The target was a lysozyme from Gammaproteobacteria, or possibly a single domain of it.

Target sequence: MNRYGDVAIEATHIAQTGVCPVEAWNTAAEKEFKNNVASIKKSCPKNAFLGLAESGFIVGVPKRSYTKSVLNKQYALEAVRLLNENPGMQNDIKKLWVQSCGSESKVHNSQMDVVVALWSRGLLE

Starting sequence of the 63-residue minibinder: SPSMEFYELILQMLESDDFDGEAAKLAAEYGIDTRGLTTPERRDQLENISDALVPIFEEEEAQ

The predicted pose of the binder on its target:
Amino acid sequence: MNRYGDVAIEATHIAQTGVCPVEAWNTAAEKEFKNNVASIKKSCPKNAFLGLAESGFIVGVPKRSYTKSVLNKQYALEAVRLLNENPGMQNDIKKLWVQSCGSESKVHNSQMDVVVALWSRGLLE
Amino acid sequence: SPSMEFYELILQMLESDDFDGEAAKLAAEYGIDTRGLTTPERRDQLENISDALVPIFEEEEAQ
């Protein structure tokens, strides 16, 4: 499990108590990375998480506007569709990424680790 | 450091109310080509640029 997958799980638990998903992610990332400010603020995995939340996909988290990032949201939503059709893709993050973003050359920045972590824990609707 | 300042500038711009205007100024200043990109594509480009810097800062903190 990538550390951003661990952040996503903890952020979900925090958000389920009624905390805004933006604040929940920041709190979970600070706990995971402590003094690594850049790791805490990494944009792509955070926006994948907020995109799932914004779309109503995270169990117990209100559907609202949480992110301005359209593309990281789209990648996360496509990954959920792919996983629902073929659960075995949870074991091949690189293939999941390529199929989710439609590019073999686009750099993966932990977006799929967020999706797989939540999906495998039954935290996605 | 100049890399950290650049990173923080990108993060600030991603949250700006005038993202398209601020991103255009950054592109001109640093030679980043954004021609033909929609606003979502420009956000994605800047997010990728900032995230590419994360390993550099992680290595610096480990020393």

The site was a largely polar surface of helices and loops, rich in lysine and asparagine. One stretch ran from Asn35 to Asn47 and included the small, nonpolar Ala38. Another ran from Lys68 to Tyr75, with Lys106 and Asn109 nearby.

The binder met this surface mainly through its third helix. There, Pro40 lay against target Val70, Asp44 formed a salt bridge with target Lys106, and Glu47 hydrogen-bonded to target Asn47, Ser69 and Asn72. Binder Arg43, Asp51, Val54, Phe57 and Glu58 extended the contact, joined by Tyr7 and Leu11 from the first helix. All structures and binding changes described here were predicted by computation, not measured. Each variant was made from, and compared with, the best design so far, called the baseline.

Asp51Arg was predicted to be strongly harmful. The binder's aspartate had nestled against target Lys42, Ser43, Cys44 and Asn109, hydrogen-bonding to the backbone of Ser43 and Cys44. With arginine, the binder could not be placed reliably. A carboxylate can accept hydrogen bonds from backbone NH groups, a role that a long, positive side chain presumably could not fill.

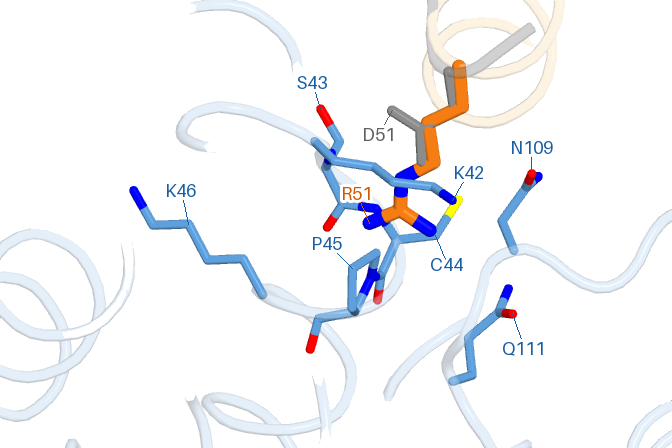
Asp51Arg is laid onto the baseline pose, with the old side chain gray, the new one orange, and target residues including Lys42, Ser43 and Cys44 blue. Throughout, dashed lines are the polar contacts of just the one model drawn; the text counts only contacts that most of the models share.

For Asp51Thr/Val54Ala, the predicted effect was also severely harmful, and no dependable complex emerged. Threonine lacks the carboxylate, while alanine offers less surface than the valine that had rested on target Ala38 and Lys42. The two effects could not be separated.

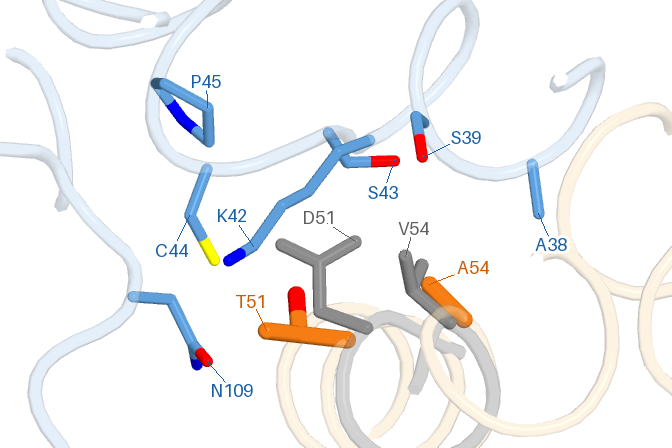
Asp51Thr/Val54Ala is overlaid on the baseline pose beside target Ala38, Lys42, Ser43 and Cys44.

Asp51Glu was predicted to be very harmful, leaving the binding geometry uncertain. Glutamate keeps the charge and adds only a methylene group. This suggested that the target backbone at Ser43 and Cys44 required a carboxylate at a particular distance from the binder helix, and that negative charge alone was insufficient.

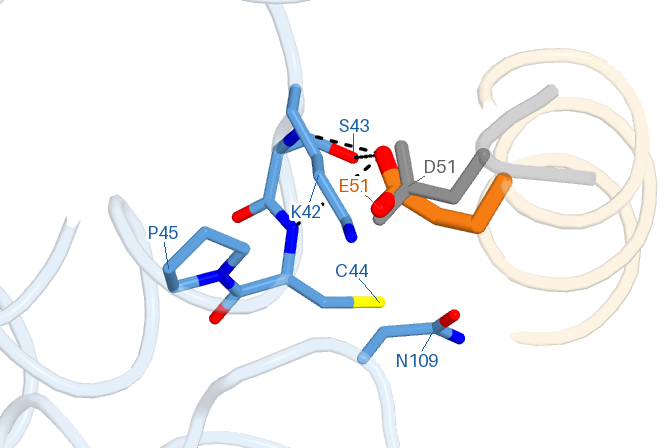
Asp51Glu is shown with target Lys42, Ser43, Cys44 and Asn109.

Glu41Gln, in the third helix, was predicted to be harmless. Both side chains only grazed target Leu71, so the charge apparently contributed little. With no gain, the change was not kept.

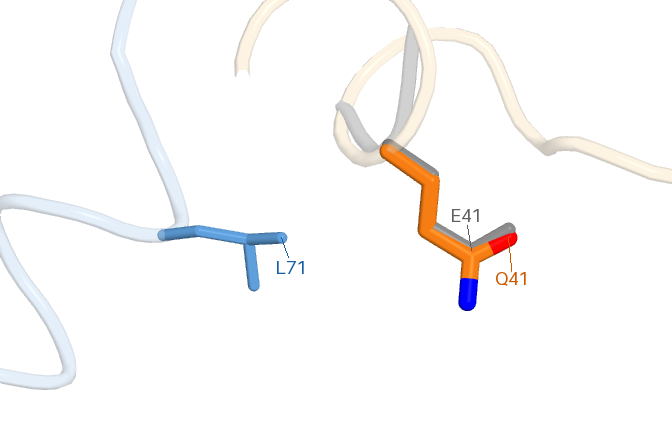
Glu41Gln is shown beside target Leu71.

The variant Arg43Gly was predicted to be harmful. Arginine had lain against target Lys68 despite their like charges, whereas glycine made no lasting contact. Binder Asp44 lost its salt bridge to target Lys106 and hydrogen-bonded to target Ser69 in place of binder Glu47. Binder Asp51 also lost its packing on target Ser43, although binder Glu41 settled against target Leu71. Lost packing, perhaps with glycine's tendency to loosen helices, seemed to outweigh any relief of repulsion.

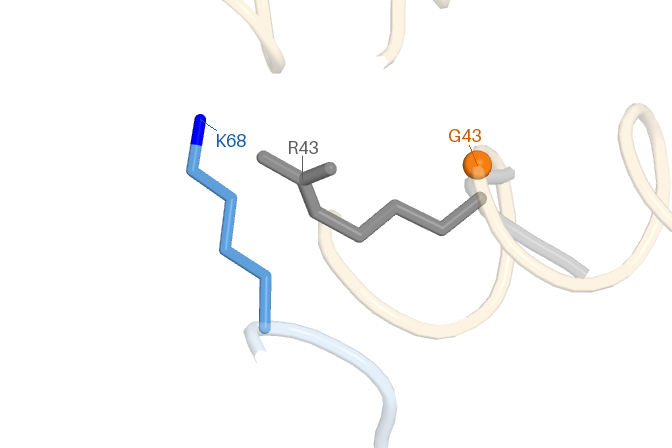
Arg43Gly is shown beside target Lys68.

Arg43Lys/Asp51Leu was predicted to be highly harmful and gave no trustworthy pose. Lysine preserved the charge at position 43, but leucine's side chain cannot hydrogen-bond to the target backbone. Earlier variants made the loss of Asp51 the likelier cause, without establishing whether lysine was tolerated.

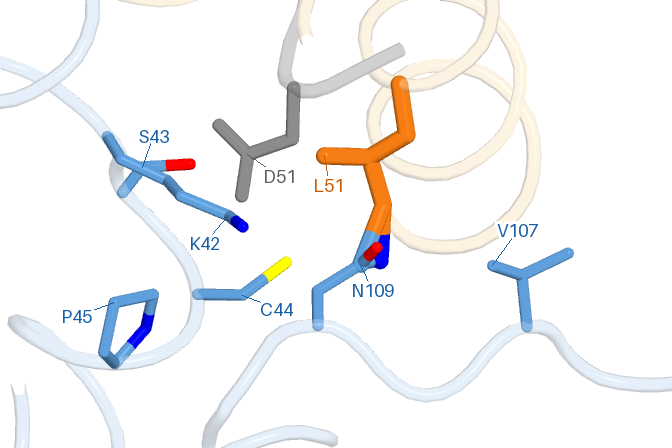
The Asp51Leu change is shown with target Lys42, Ser43, Cys44 and Asn109.

Near the end of the third helix, Glu61Leu was predicted to be harmless. Glutamate had brushed target Asn35, Asn36 and Val37. Leucine packed against Asn36, and binder Asn48 gained a hydrogen bond to target Asn109. These added contacts brought no clear advantage, and the baseline stood.

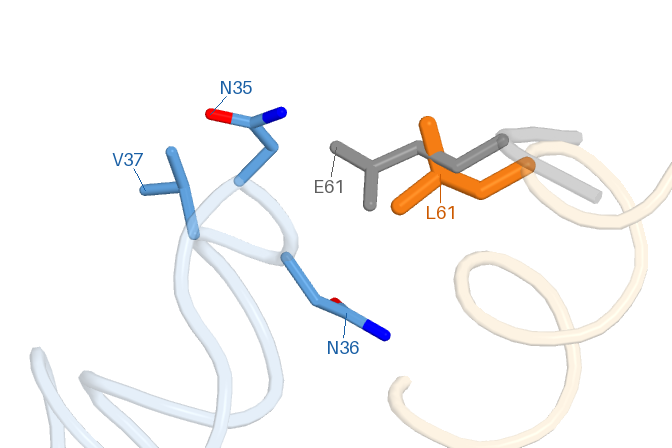
Glu61Leu is shown with target Asn35, Asn36 and Val37.

Pro40Trp/Asp51Lys was predicted to be severely harmful, with no reliable placement of the binder. It put a bulky ring where proline had met target Val70 and reversed the charge at position 51. The latter could plausibly explain the outcome, but the tryptophan's share remained unknown.

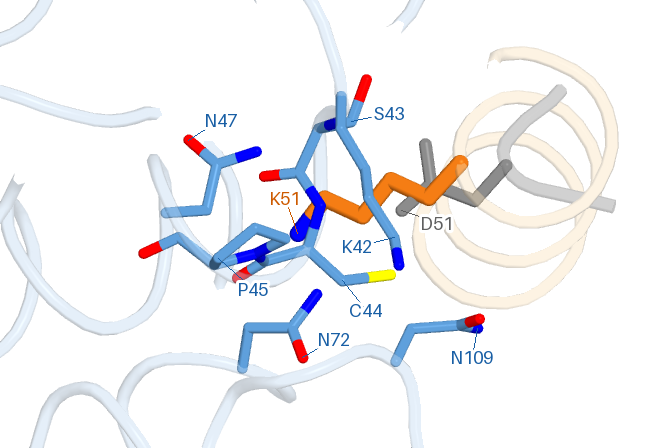
The Asp51Lys change is laid onto the baseline pose near target Lys42, Ser43, Cys44 and Asn109.

The pair Tyr7Ala/Asn48Ser was predicted to be harmful, and its bound arrangement was uncertain. Tyrosine had packed against target Ala38 and hydrogen-bonded to its backbone, while asparagine had only skimmed target Cys44, Lys106 and Asn109. Removal of the aromatic ring was a reasonable suspect, though neither change was tested alone.

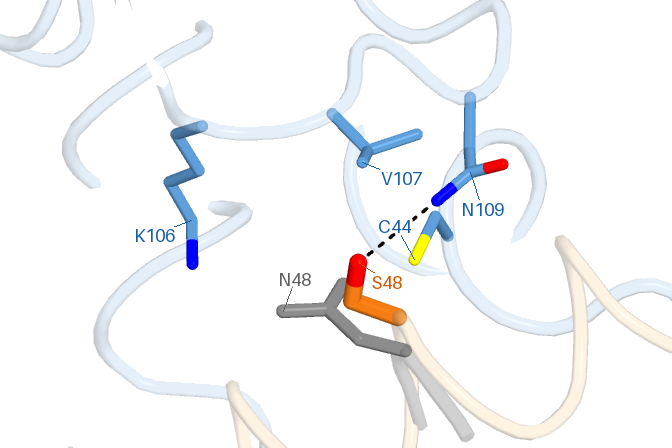
The Asn48Ser change is shown with target Cys44, Lys106 and Asn109.

Tyr7Phe was predicted to be helpful and became the baseline. Phenylalanine gave up the hydrogen bond to target Ala38 but packed against both that residue and target Lys41. Elsewhere, binder Asn48 hydrogen-bonded to target Asn109, binder Val54 reached target Ser39, and the charges of binder Arg43 and target Lys68 were no longer close. The ring seemed to matter more than the hydroxyl, whose hydrogen bond may not have repaid the cost of leaving water.

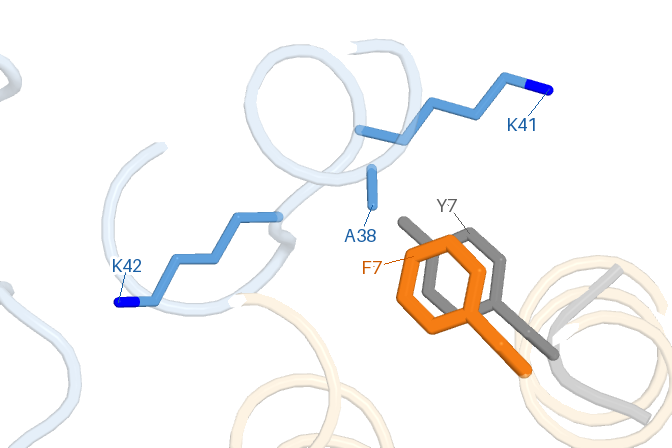
Tyr7Phe is shown with target Ala38, Lys41 and Lys42.

On that baseline, Met4Arg/Glu61Leu was predicted to be strongly helpful, and both changes were carried forward. In the first helix, methionine had made no persistent contact, and arginine only grazed target Ala38. Leucine lay against target Asn36, as glutamate by then also had. Binder Asp44 lost the packing and hydrogen bond it had made with target Tyr75 in the baseline, and binder Arg43 again approached the charge of target Lys68. These contacts did not explain so large a gain. Glu61Leu alone had been neutral, but on a different baseline, so the credit stayed with the pair.

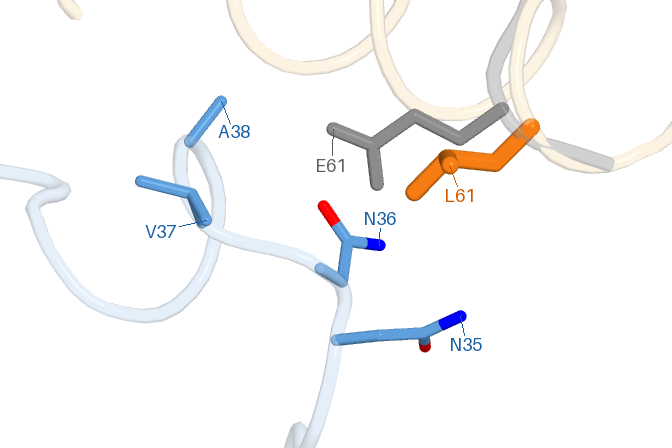
The Glu61Leu change is shown with target Asn35, Asn36, Val37 and Ala38.

Phe57Leu, in the third helix, was predicted to be helpful and joined the baseline. Both residues rested on target Ala38. The smaller, branched leucine may have fitted that methyl group more comfortably, although the unchanged contact offered no firm explanation.

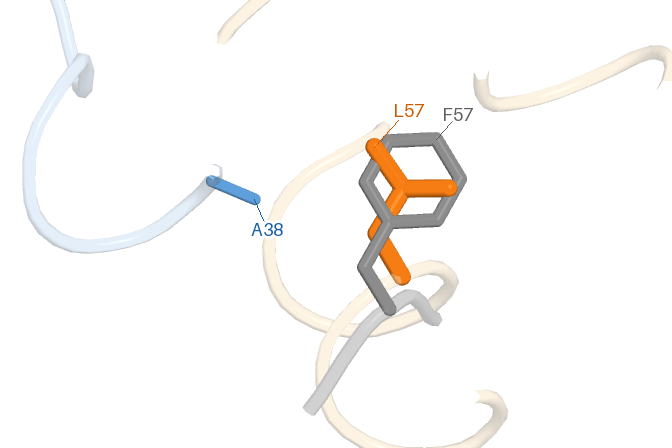
Phe57Leu is shown beside target Ala38.

Arg43Gln was predicted to be very harmful. Where arginine had packed against target Lys68, glutamine made only glancing contact with target Lys68, Ser69 and Val70. Because glutamine suits helices, flexibility could not readily explain both this result and that of glycine. Their common feature was lost packing against the lysine, suggesting that arginine's long side chain was worth its unfavorable charge.

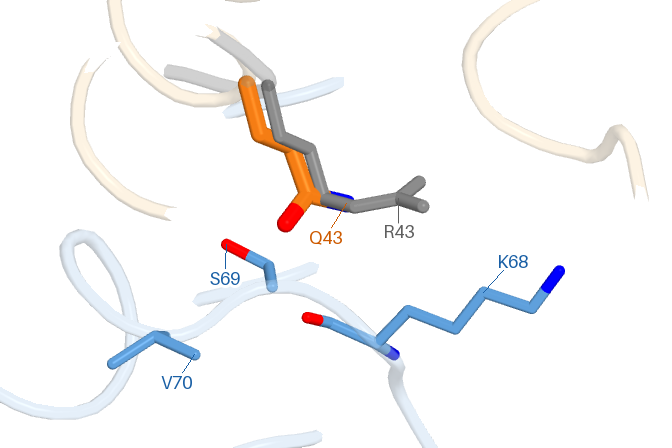
Arg43Gln is shown with target Lys68, Ser69 and Val70.

In the first helix, Gln12Ala was predicted to be harmless, and the baseline was retained. Neither residue engaged the target consistently, in keeping with a position outside the interface.

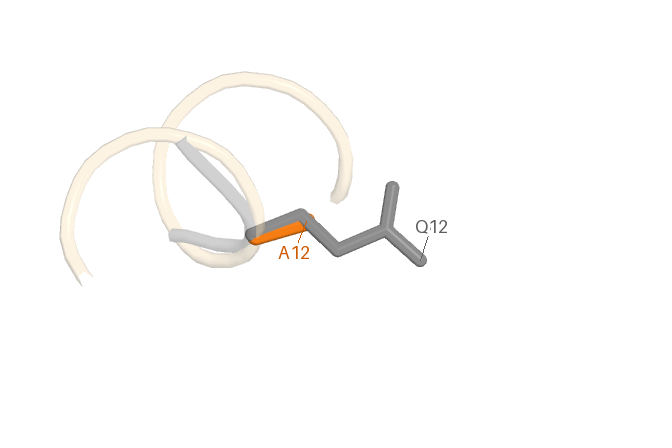
Gln12Ala is shown with no target residue near enough to draw.

Phe6Leu/Glu58Ala was likewise predicted to be harmless and was not adopted. Position 6 had no stable target contact in either form. Alanine at 58 lost the hydrogen bond to target Ser39 and merely brushed target Asn36, while binder Val54 gained packing on that serine. The hydrogen bond thus appeared dispensable, at least in this combination.

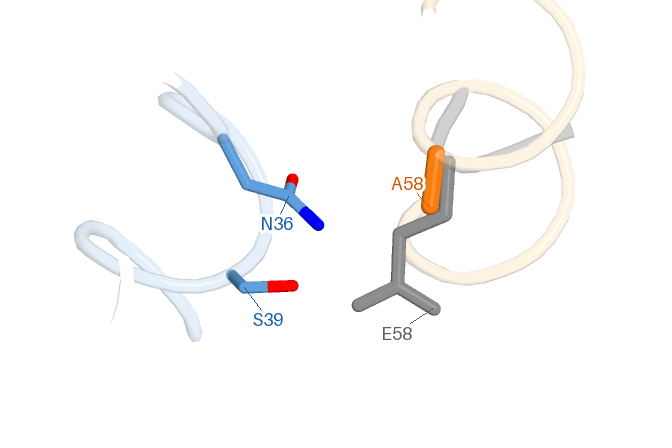
The Glu58Ala change is shown with target Asn36 and Ser39.

Met13Val was predicted to be helpful and entered the baseline. Neither side chain at this first-helix position held a contact with the target, so the interface did not account for the gain. An effect on the binder's own packing was one possibility.

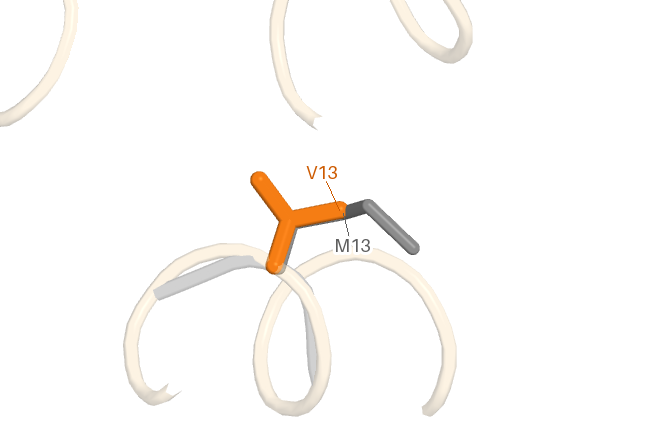
Met13Val is shown without target residues, none being close enough to draw.

For Asp44Glu, the predicted effect was harmless. Glutamate preserved the contact with target Leu71 and the salt bridge to target Lys106, adding packing on that lysine and on target Tyr75, to which it also hydrogen-bonded. Binder Glu58 gained contact with target Asn36. The cost of ordering a longer side chain may have offset these additions, and aspartate was kept.

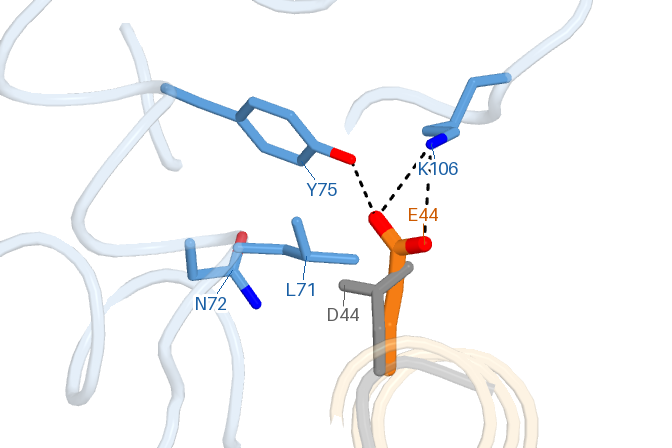
Asp44Glu is shown with target Leu71, Tyr75 and Lys106.

Asp51Trp was predicted to be strongly harmful, and no credible complex was obtained. The large indole probably could neither fit where aspartate had sat nor accept hydrogen bonds from the backbone of target Ser43 and Cys44.

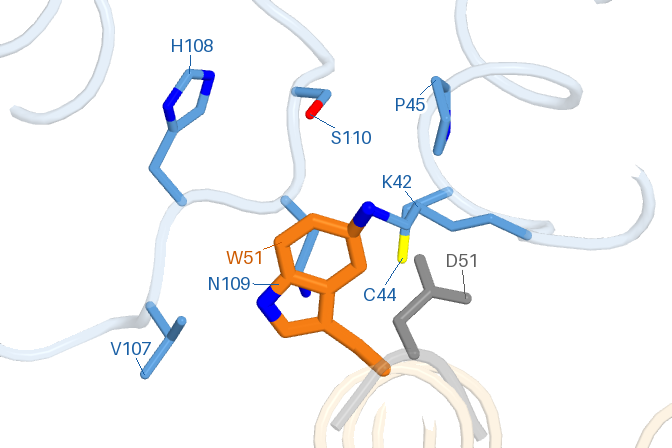
Asp51Trp is shown with target Lys42, Cys44, Pro45 and Asn109.

Ser3Leu, early in the first helix, was predicted to be harmless. Neither residue made sustained contact with the target. Binder Val54 gained packing on target Ser39, and binder Glu58 met target Asn36 and hydrogen-bonded to the backbone of target Ala38. No net benefit followed, so the change was set aside.

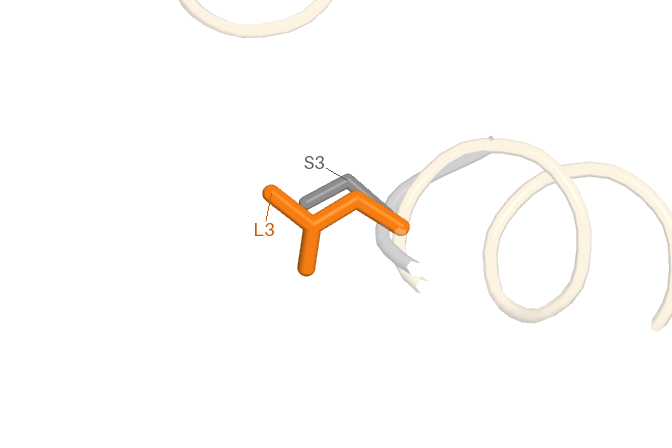
Ser3Leu is shown with no target residue within drawing range.

The best design overall was Met4Arg/Tyr7Phe/Met13Val/Phe57Leu/Glu61Leu. It had a confidently modelled interface and was predicted to bind far better than the starting design.

Final sequence: SPSREFFELILQVLESDDFDGEAAKLAAEYGIDTRGLTTPERRDQLENISDALVPILEEELAQ

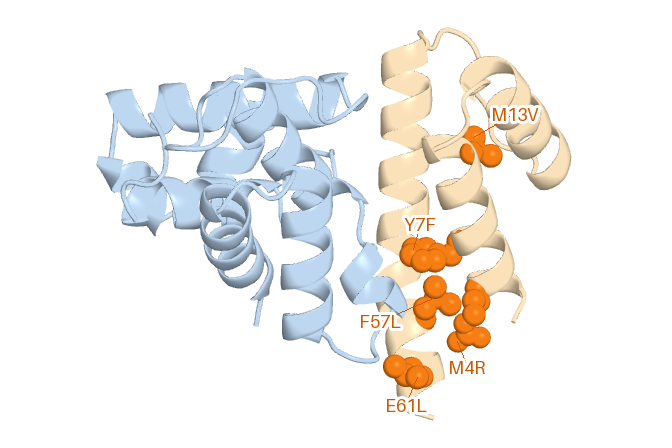
The whole final complex is shown with the target pale blue, the binder pale orange, and side chains that differ from the start as orange spheres.

Above all, the predictions favored aspartate at binder position 51, its short carboxylate facing the backbone of target Ser43 and Cys44. They also favored arginine at 43, lying along target Lys68, and nonpolar side chains around target Ala38 and Lys41, with phenylalanine preferred to tyrosine at 7 and leucine to phenylalanine at 57. Either acidic residue served at 44, opposite target Lys106. Binder Arg4 and Leu61 were favored as a pair, and Val13 individually, for reasons the contacts left open.

The rest of the modelled interface included nonpolar packing from binder Leu11, Pro40 and Val54 and hydrogen bonds from binder Glu47, Asn48 and Glu58, although no variant tested any of these alone. The changes to avoid were replacing Asp51, even with glutamate, shortening Arg43 to glycine or glutamine, and probably removing the ring at position 7. Added contacts did not by themselves improve predicted binding, which seemed to depend more on side chains of suitable length and shape at a few positions.